# Edits to a minibinder against a Penicillium YjgF/Yer057p/UK114 family protein

The target is a YjgF/Yer057p/UK114 family protein from Penicillium.

Target sequence: MSSKLVSHGIRFCNHAGEAGQGVADLFGLSNAVIVPSSSDRVIVGGNIGLRSDGTVPSTLEEECDQAFKNIEASLQAAGLSNDALQMVYKVTSYQYQDAPEIFDTLNTVARRYFGATKPGWTAVVVKKLLHPDAHVEVEVEAFIPKSKL

Starting binder sequence: GDDKEERKERKERFLKWIVKKMKRNLKEKADDGDADEDDLKKLRKVFKRFLRFLIRQFKVFSNKEDLQLFLALLN

The two are predicted to dock like this:
Amino acid sequence: MSSKLVSHGIRFCNHAGEAGQGVADLFGLSNAVIVPSSSDRVIVGGNIGLRSDGTVPSTLEEECDQAFKNIEASLQAAGLSNDALQMVYKVTSYQYQDAPEIFDTLNTVARRYFGATKPGWTAVVVKKLLHPDAHVEVEVEAFIPKSKL
Amino acid sequence: GDDKEERKERKERFLKWIVKKMKRNLKEKADDGDADEDDLKKLRKVFKRFLRFLIRQFKVFSNKEDLQLFLALLN
Repeated sequence: MSSKLVSHGIRFCNHAGEAGQGVADLFGLSNAVIVPSSSDRVIVGGNIGLRSDGTVPSTLEEECDQAFKNIEASLQAAGLSNDALQMVYKVTSYQYQDAPEIFDTLNTVARRYFGATKPGWTAVVVKKLLHPDAHVEVEVEAFIPKSKL
Repeated sequence: GDDKEERKERKERFLKWIVKKMKRNLKEKADDGDADEDDLKKLRKVFKRFLRFLIRQFKVFSNKEDLQLFLALLN
């Protein structure tokens, strides 16, 4: 199954070098993404797994899931449909600790939302996030399909 | 000193994590009803190339036998 973004002219590219295709396959990402110049883009700033009551879930999986739900809500506020996260072509993620399971969980949860899309993805470890209970923070870019109606 | 040993331990933990993740991806590919043997073979080959590259860059193994044993974890 191919990414829905391909039907909109977005292309996903990986170089043949030792760190290209291997990284792409291992992490479900692309080395480069070509976005048509005529498309509208939405930039969603960093979201943590903050619930409406101001708490962060106690498990890492729930926290990551909540972060993507918050991003989805942001994309929907910008006019995208219910499958808004499938329009994401670029991800930047920040994690609090140098612990592999944090990125593993984020990456696994993300695959449930991105469908077949393998976005460009940069992930880094930071000293701390502004919310003391947050382990991850995620920002994205997404393609906005042009309205016909 | 201690910083040098800590960096070596981080490199070793990173490589172990990478191998674990590669094994997980290979298992998922093998369990995928739409994937064929050629697809799995290609993915294993790509992973071995990438792992070999990382090991060289990190200089974690000092001899060929240890390197080959580590790469065999992907078989």

All structures and outcomes here are computed predictions, and none has been measured in a laboratory.

## 1. Mutant K21R+R49N+F50R

K21R+R49N+F50R leaves the modelled interaction about level with that of the starting design, which remains the reference. There, binder Lys21 lies against target Leu26 and Phe27 and pairs with Asp104, while binder Phe50 covers target Ala19, Gly22 and Val23. The mutant cannot be placed reliably, so the tie does not show that the new residues fill these roles.

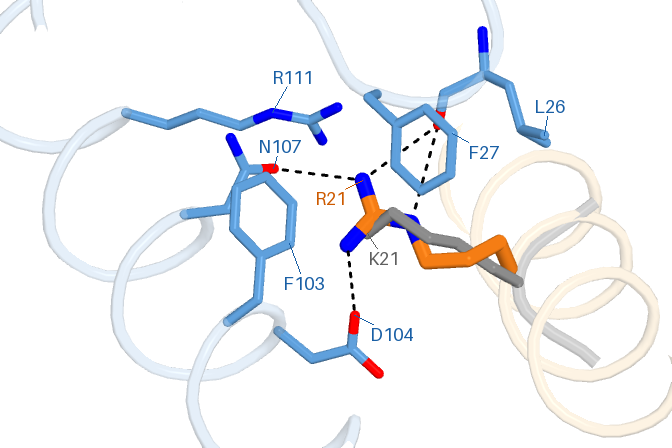
K21R, with the old side chain gray, the new one orange and target residues blue, including Leu26, Phe27, Asp104 and Arg111. Here and below, any dashes link polar atoms that lie close in one sampled model; the text goes by what most predictions agree on, which may be fewer bonds.

## 2. Mutant F47K

F47K is expected to make little difference, and the reference stands. Binder Phe47 rests on target Asp25 and Leu26, whereas lysine forms a salt bridge with target Glu18. Binder Phe50 and Phe53 also lose some packing, which may cancel the value of the new charge pair.

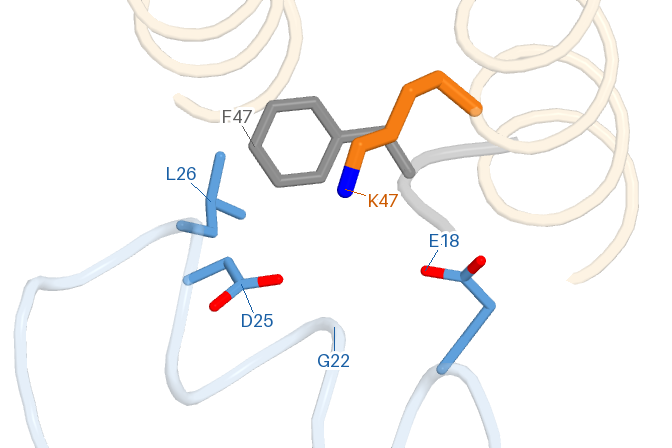
F47K beside target Glu18, Gly22, Asp25 and Leu26.

## 3. Mutant V46K+F47H

With V46K+F47H the modelled interaction gets stronger, and this mutant becomes the reference. In the binder's second helix, position 46 trades contact with target Gln21 for a salt bridge to Asp25, while His47 makes no consistent contact. Binder Phe50 now reaches target Leu26, although binder Lys21 loses its bridge to target Asp104. Meeting Asp25 with a positive charge plausibly helps, but neither edit is tested alone.

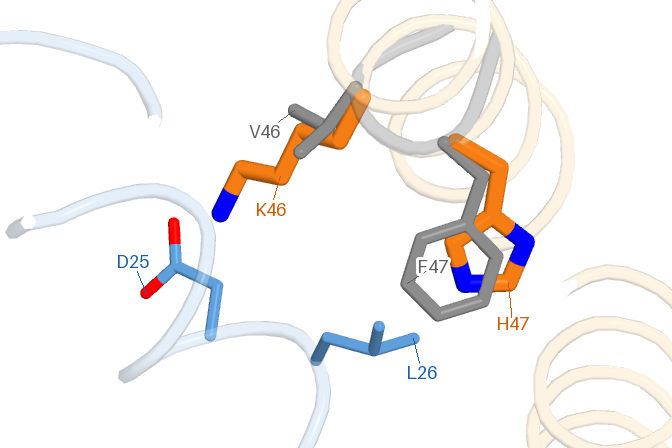
V46K+F47H near target Asp25 and Leu26, with the old binder superimposed on the new pose.

## 4. Mutant K46E+R49E+F50Y

K46E+R49E+F50Y is expected to hurt badly and is dropped. In the reference, binder Lys46 and Arg49 pair with target Asp25 and Glu18, and binder Phe50 sits against target Glu18, Gly22, Val23 and Leu26. The mutant's placement is uncertain, but acids facing acids and a hydroxyl on a largely nonpolar patch are both possible causes.

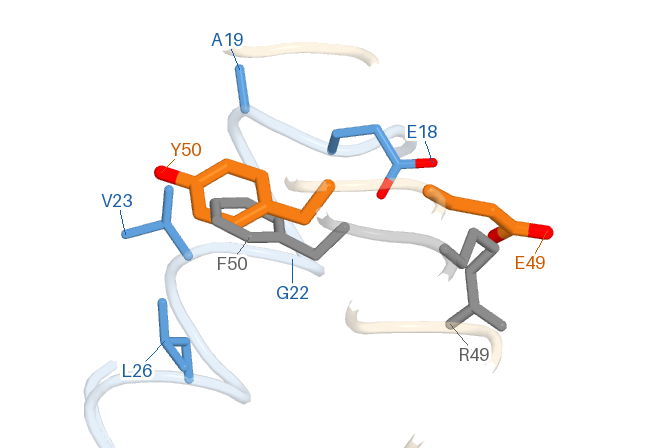
F50Y and R49E with target Glu18, Ala19, Gly22, Val23 and Leu26.

## 5. Mutant R24P+E28V+R49Y

The modelled interaction gets much weaker with R24P+E28V+R49Y, so the reference is kept. The edits replace binder Arg24, which touches target Asp104, and binder Glu28 and Arg49, which form salt bridges with target Arg111 and Glu18. No dependable pose emerges. Lost charge pairs may contribute, as may proline's tendency to break a helix.

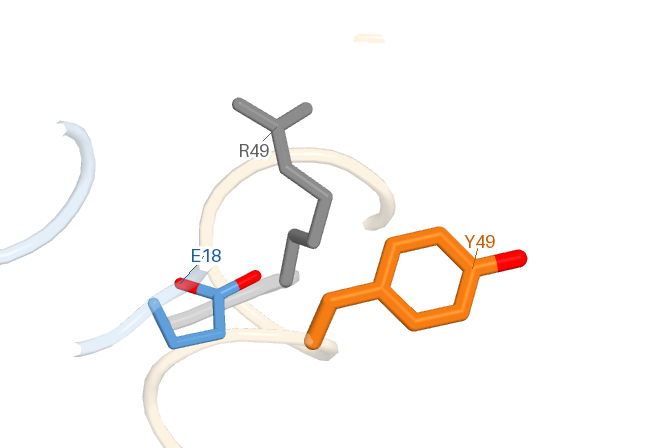
R49Y next to target Glu18.

## 6. Mutant M22L

M22L weakens the modelled interaction and is not retained. Met22, in the binder's first helix, only grazes target Leu26, and the leucine mutant has no reliable pose. So slight a contact does not explain the loss.

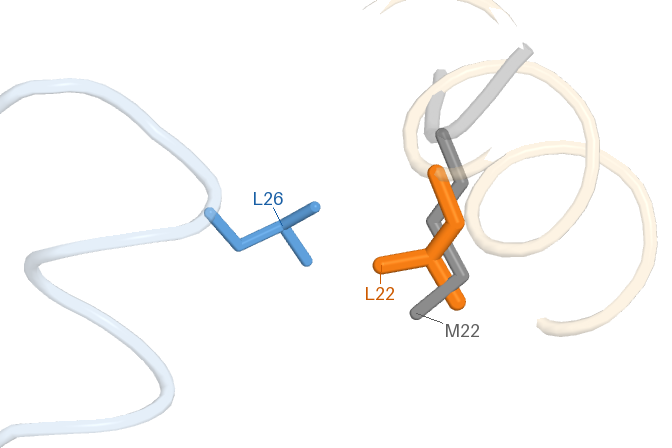
M22L next to target Leu26.

## 7. Mutant F50N

F50N is expected to hurt, leaving the reference in place. The ring of binder Phe50 spans target Glu18, Gly22, Val23 and Leu26, where glycine leaves room for a broad side chain. Although the mutant's contacts are uncertain, a small, polar asparagine probably covers this surface poorly.

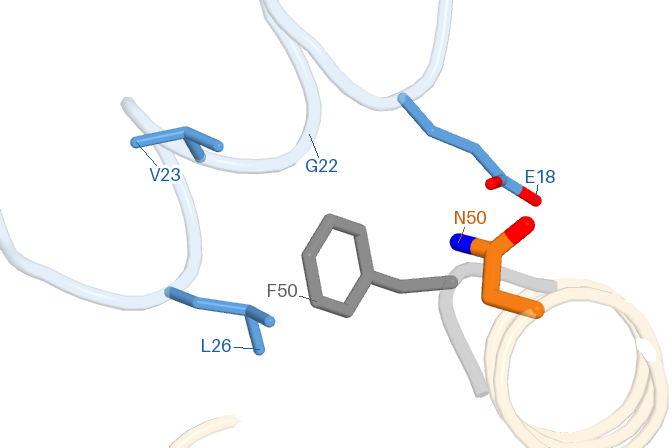
F50N with target Glu18, Gly22, Val23 and Leu26.

## 8. Mutant W17M

W17M strengthens the modelled interaction and is carried into the reference. In the binder's first helix, methionine keeps tryptophan's packing against target Phe27, Pro100 and Asp104 but gives up the hydrogen bond to Asp104. Binder Arg13 gains contact with target Ala99 and Pro100 and a salt bridge to Glu101. Target Arg111 loses both its unfavorable closeness to binder Lys21 and its bridge to binder Glu28. The slimmer, more flexible side chain may let the helix settle better.

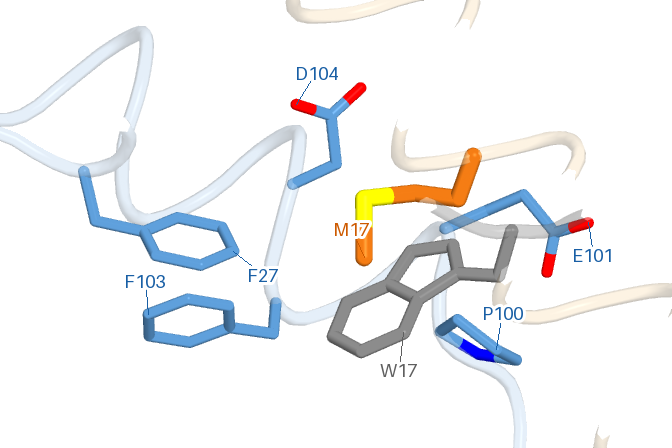
W17M among target Phe27, Pro100, Glu101, Phe103 and Asp104.

## 9. Mutant I18V+M22A+S62E

I18V+M22A+S62E is expected to help, and all three edits join the reference. Binder Val18 keeps isoleucine's contact with target Leu26 but not Phe27, and binder Ala22 still only brushes target Leu26. Position 62, in a binder loop, has no lasting target contact before or after. Binder His47 now lies against target Asp25 and Leu26, perhaps because the smaller side chains make room, though no single edit can be credited.

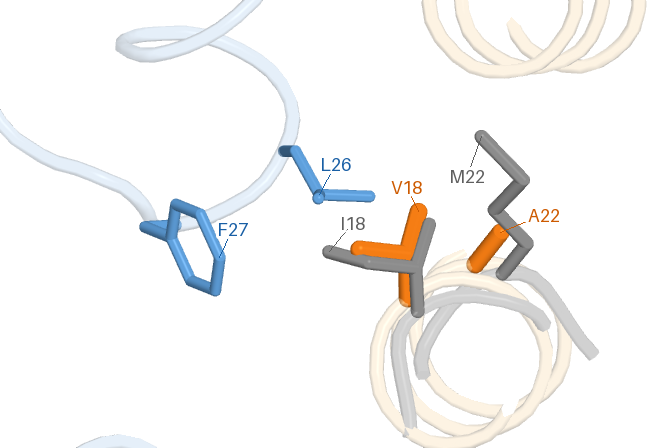
I18V and M22A beside target Leu26 and Phe27.

## 10. Mutant D31E

The modelled interaction is essentially unchanged by D31E, which is not kept. Neither acid at binder position 31 engages the target consistently, and the charge stays the same.

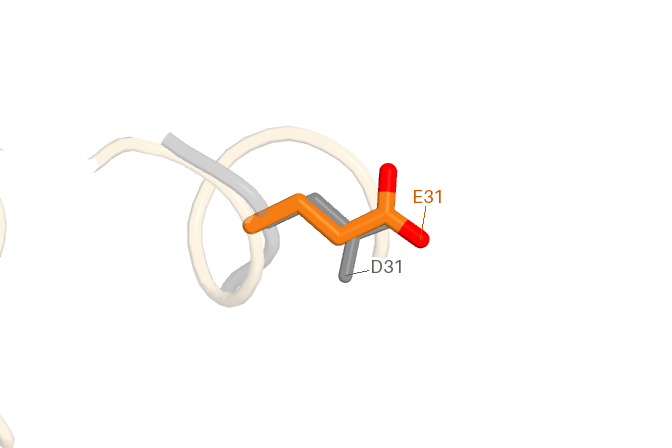
D31E, with no target residue near enough to draw.

## 11. Mutant L26I+D34E+L67A

With L26I+D34E+L67A the modelled interaction gets stronger, making this the new reference. These binder positions lie in the first helix, a loop and the third helix, respectively, and none holds a target contact before or after. The contacts leave the gain unexplained.

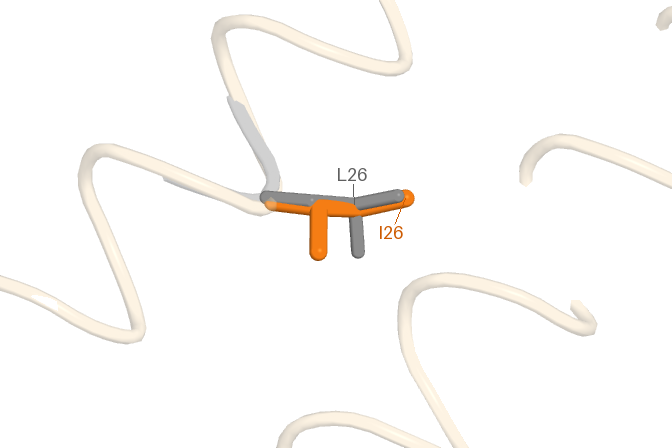
The binder's L26I edit, with no target residue within drawing range.

## 12. Mutant R24K+E28S+R49A

R24K+E28S+R49A is expected neither to help nor to hurt appreciably, and the reference stands. Binder Lys24 preserves arginine's salt bridge to target Asp104 and hydrogen bond to Thr108. Binder Ser28 loses the bridge to target Arg111, which is present again in the reference, and binder Ala49 loses the bridge to target Glu18. Those pairs appear dispensable, at least in this combination.

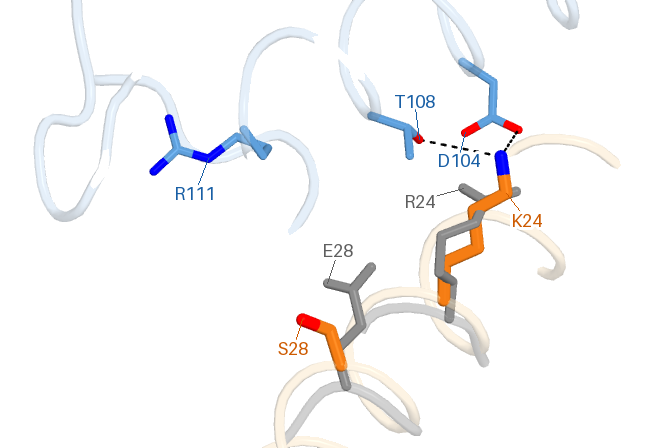
R24K and E28S with target Asp104, Thr108 and Arg111.

## 13. Mutant D31E+L69D

D31E+L69D has little effect on the modelled interaction and is set aside. Neither binder position makes a stable target contact in either form, which may be why an added charge in the third helix is tolerated.

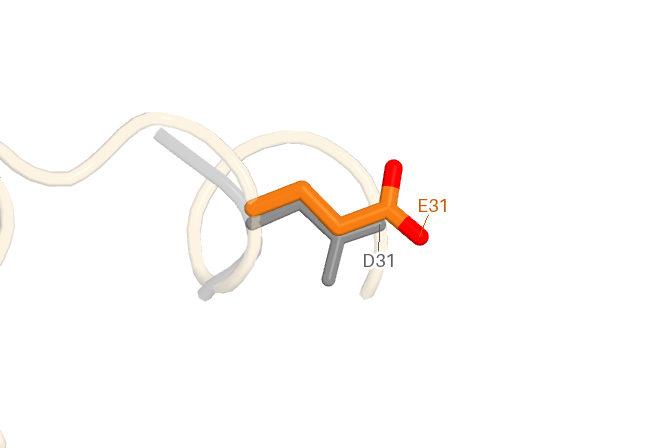
D31E in this mutant, with no target residue close enough to show.

## 14. Mutant E9Q+D31E+L69D

No clear change is expected from E9Q+D31E+L69D, and the reference is retained. The additional edit removes a charge early in the binder's first helix, but like the other two it neither makes nor breaks a persistent target contact.

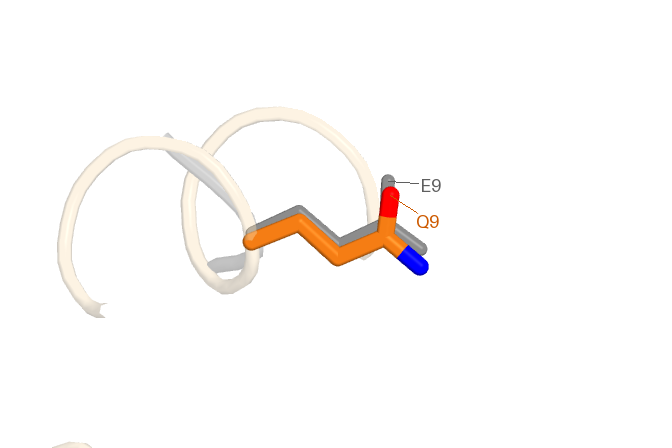
E9Q, too far from the target for any of its residues to be drawn.

## 15. Mutant R10Q+F14Y+K46E

The modelled interaction gets weaker with R10Q+F14Y+K46E, and the edits are dropped. Binder Gln10 offers target Asp98 a hydrogen bond in place of a salt bridge, while binder Tyr14 keeps the contact with target Pro100. Binder Glu46 puts a negative charge beside target Asp25, formerly lysine's partner. Poorer charge matching is the likely cause, though the edits are not separated.

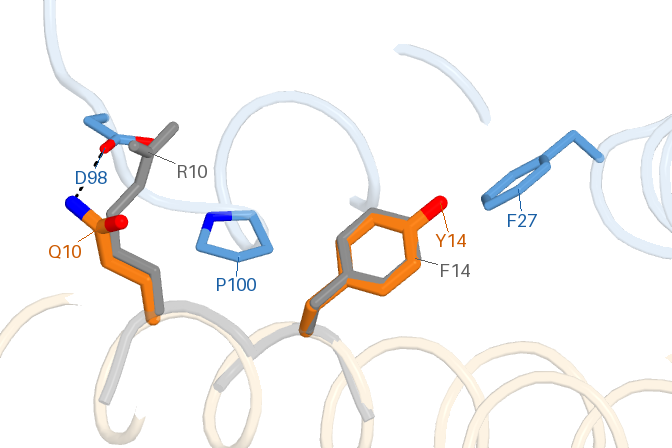
F14Y and R10Q near target Phe27, Asp98 and Pro100.

## 16. Mutant R10N+F50K+F53Y

R10N+F50K+F53Y is expected to hurt greatly, so the reference is unchanged. The edits remove the binder charge facing target Asp98, put a charge in place of the Phe50 ring, and add a hydroxyl where binder Phe53 meets target Glu18 and Ala19. Any of these could contribute, and the mutant's pose is too uncertain to distinguish them.

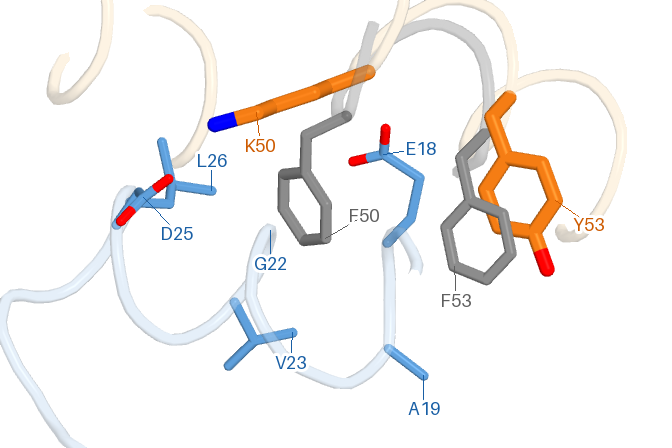
F50K and F53Y with target Glu18, Ala19, Gly22, Val23, Asp25 and Leu26.

## The final design and what the predictions favor

The best design is mutant 11, which carries W17M+I18V+M22A+L26I+D34E+V46K+F47H+S62E+L67A. Its modelled interaction is much stronger than the starting design's, and its interface is predicted with confidence.

Final binder sequence: GDDKEERKERKERFLKMVVKKAKRNIKEKADDGEADEDDLKKLRKKHKRFLRFLIRQFKVFENKEDAQLFLALLN

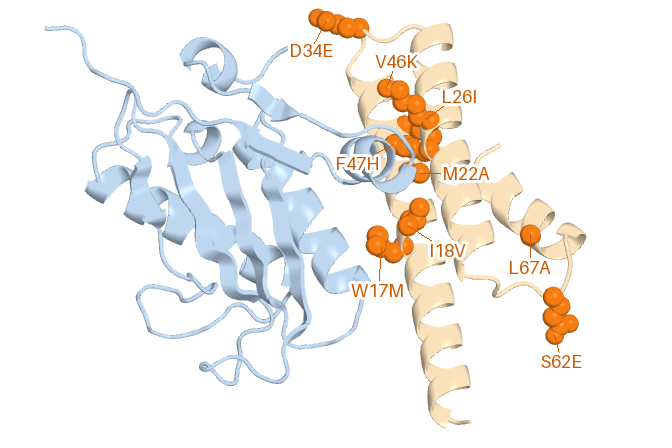
The final complex, with the target pale blue, the binder pale orange and side chains that differ from the start as orange spheres.

The predictions favor a binder whose first two helices present a nonpolar center bordered by mostly positive charges. On the second helix, phenylalanine is preferred at position 50, over target Gly22, Val23 and Leu26, with binder Phe53 alongside. On the first, methionine is favored over tryptophan at position 17, against target Phe27 and Pro100. Small binder residues Val18 and Ala22 suit the area around target Leu26, though their support comes from a combined mutant.

Around this center, binder Arg10, Arg13 and Lys46 pair with target Asp98, Glu101 and Asp25, respectively, and binder Lys21 and Arg24 with target Asp104. Lysine appears to serve at position 24 too, and the bridges from binder Glu28 and Arg49 seem optional.

The predictions argue against asparagine at binder position 50 and leucine at 22, each unfavorable alone. Combined mutants also caution against an acid at 46, proline at 24, loss of the charge at 10, and other polar residues at 50, although one containing Arg50 ties with the starting design.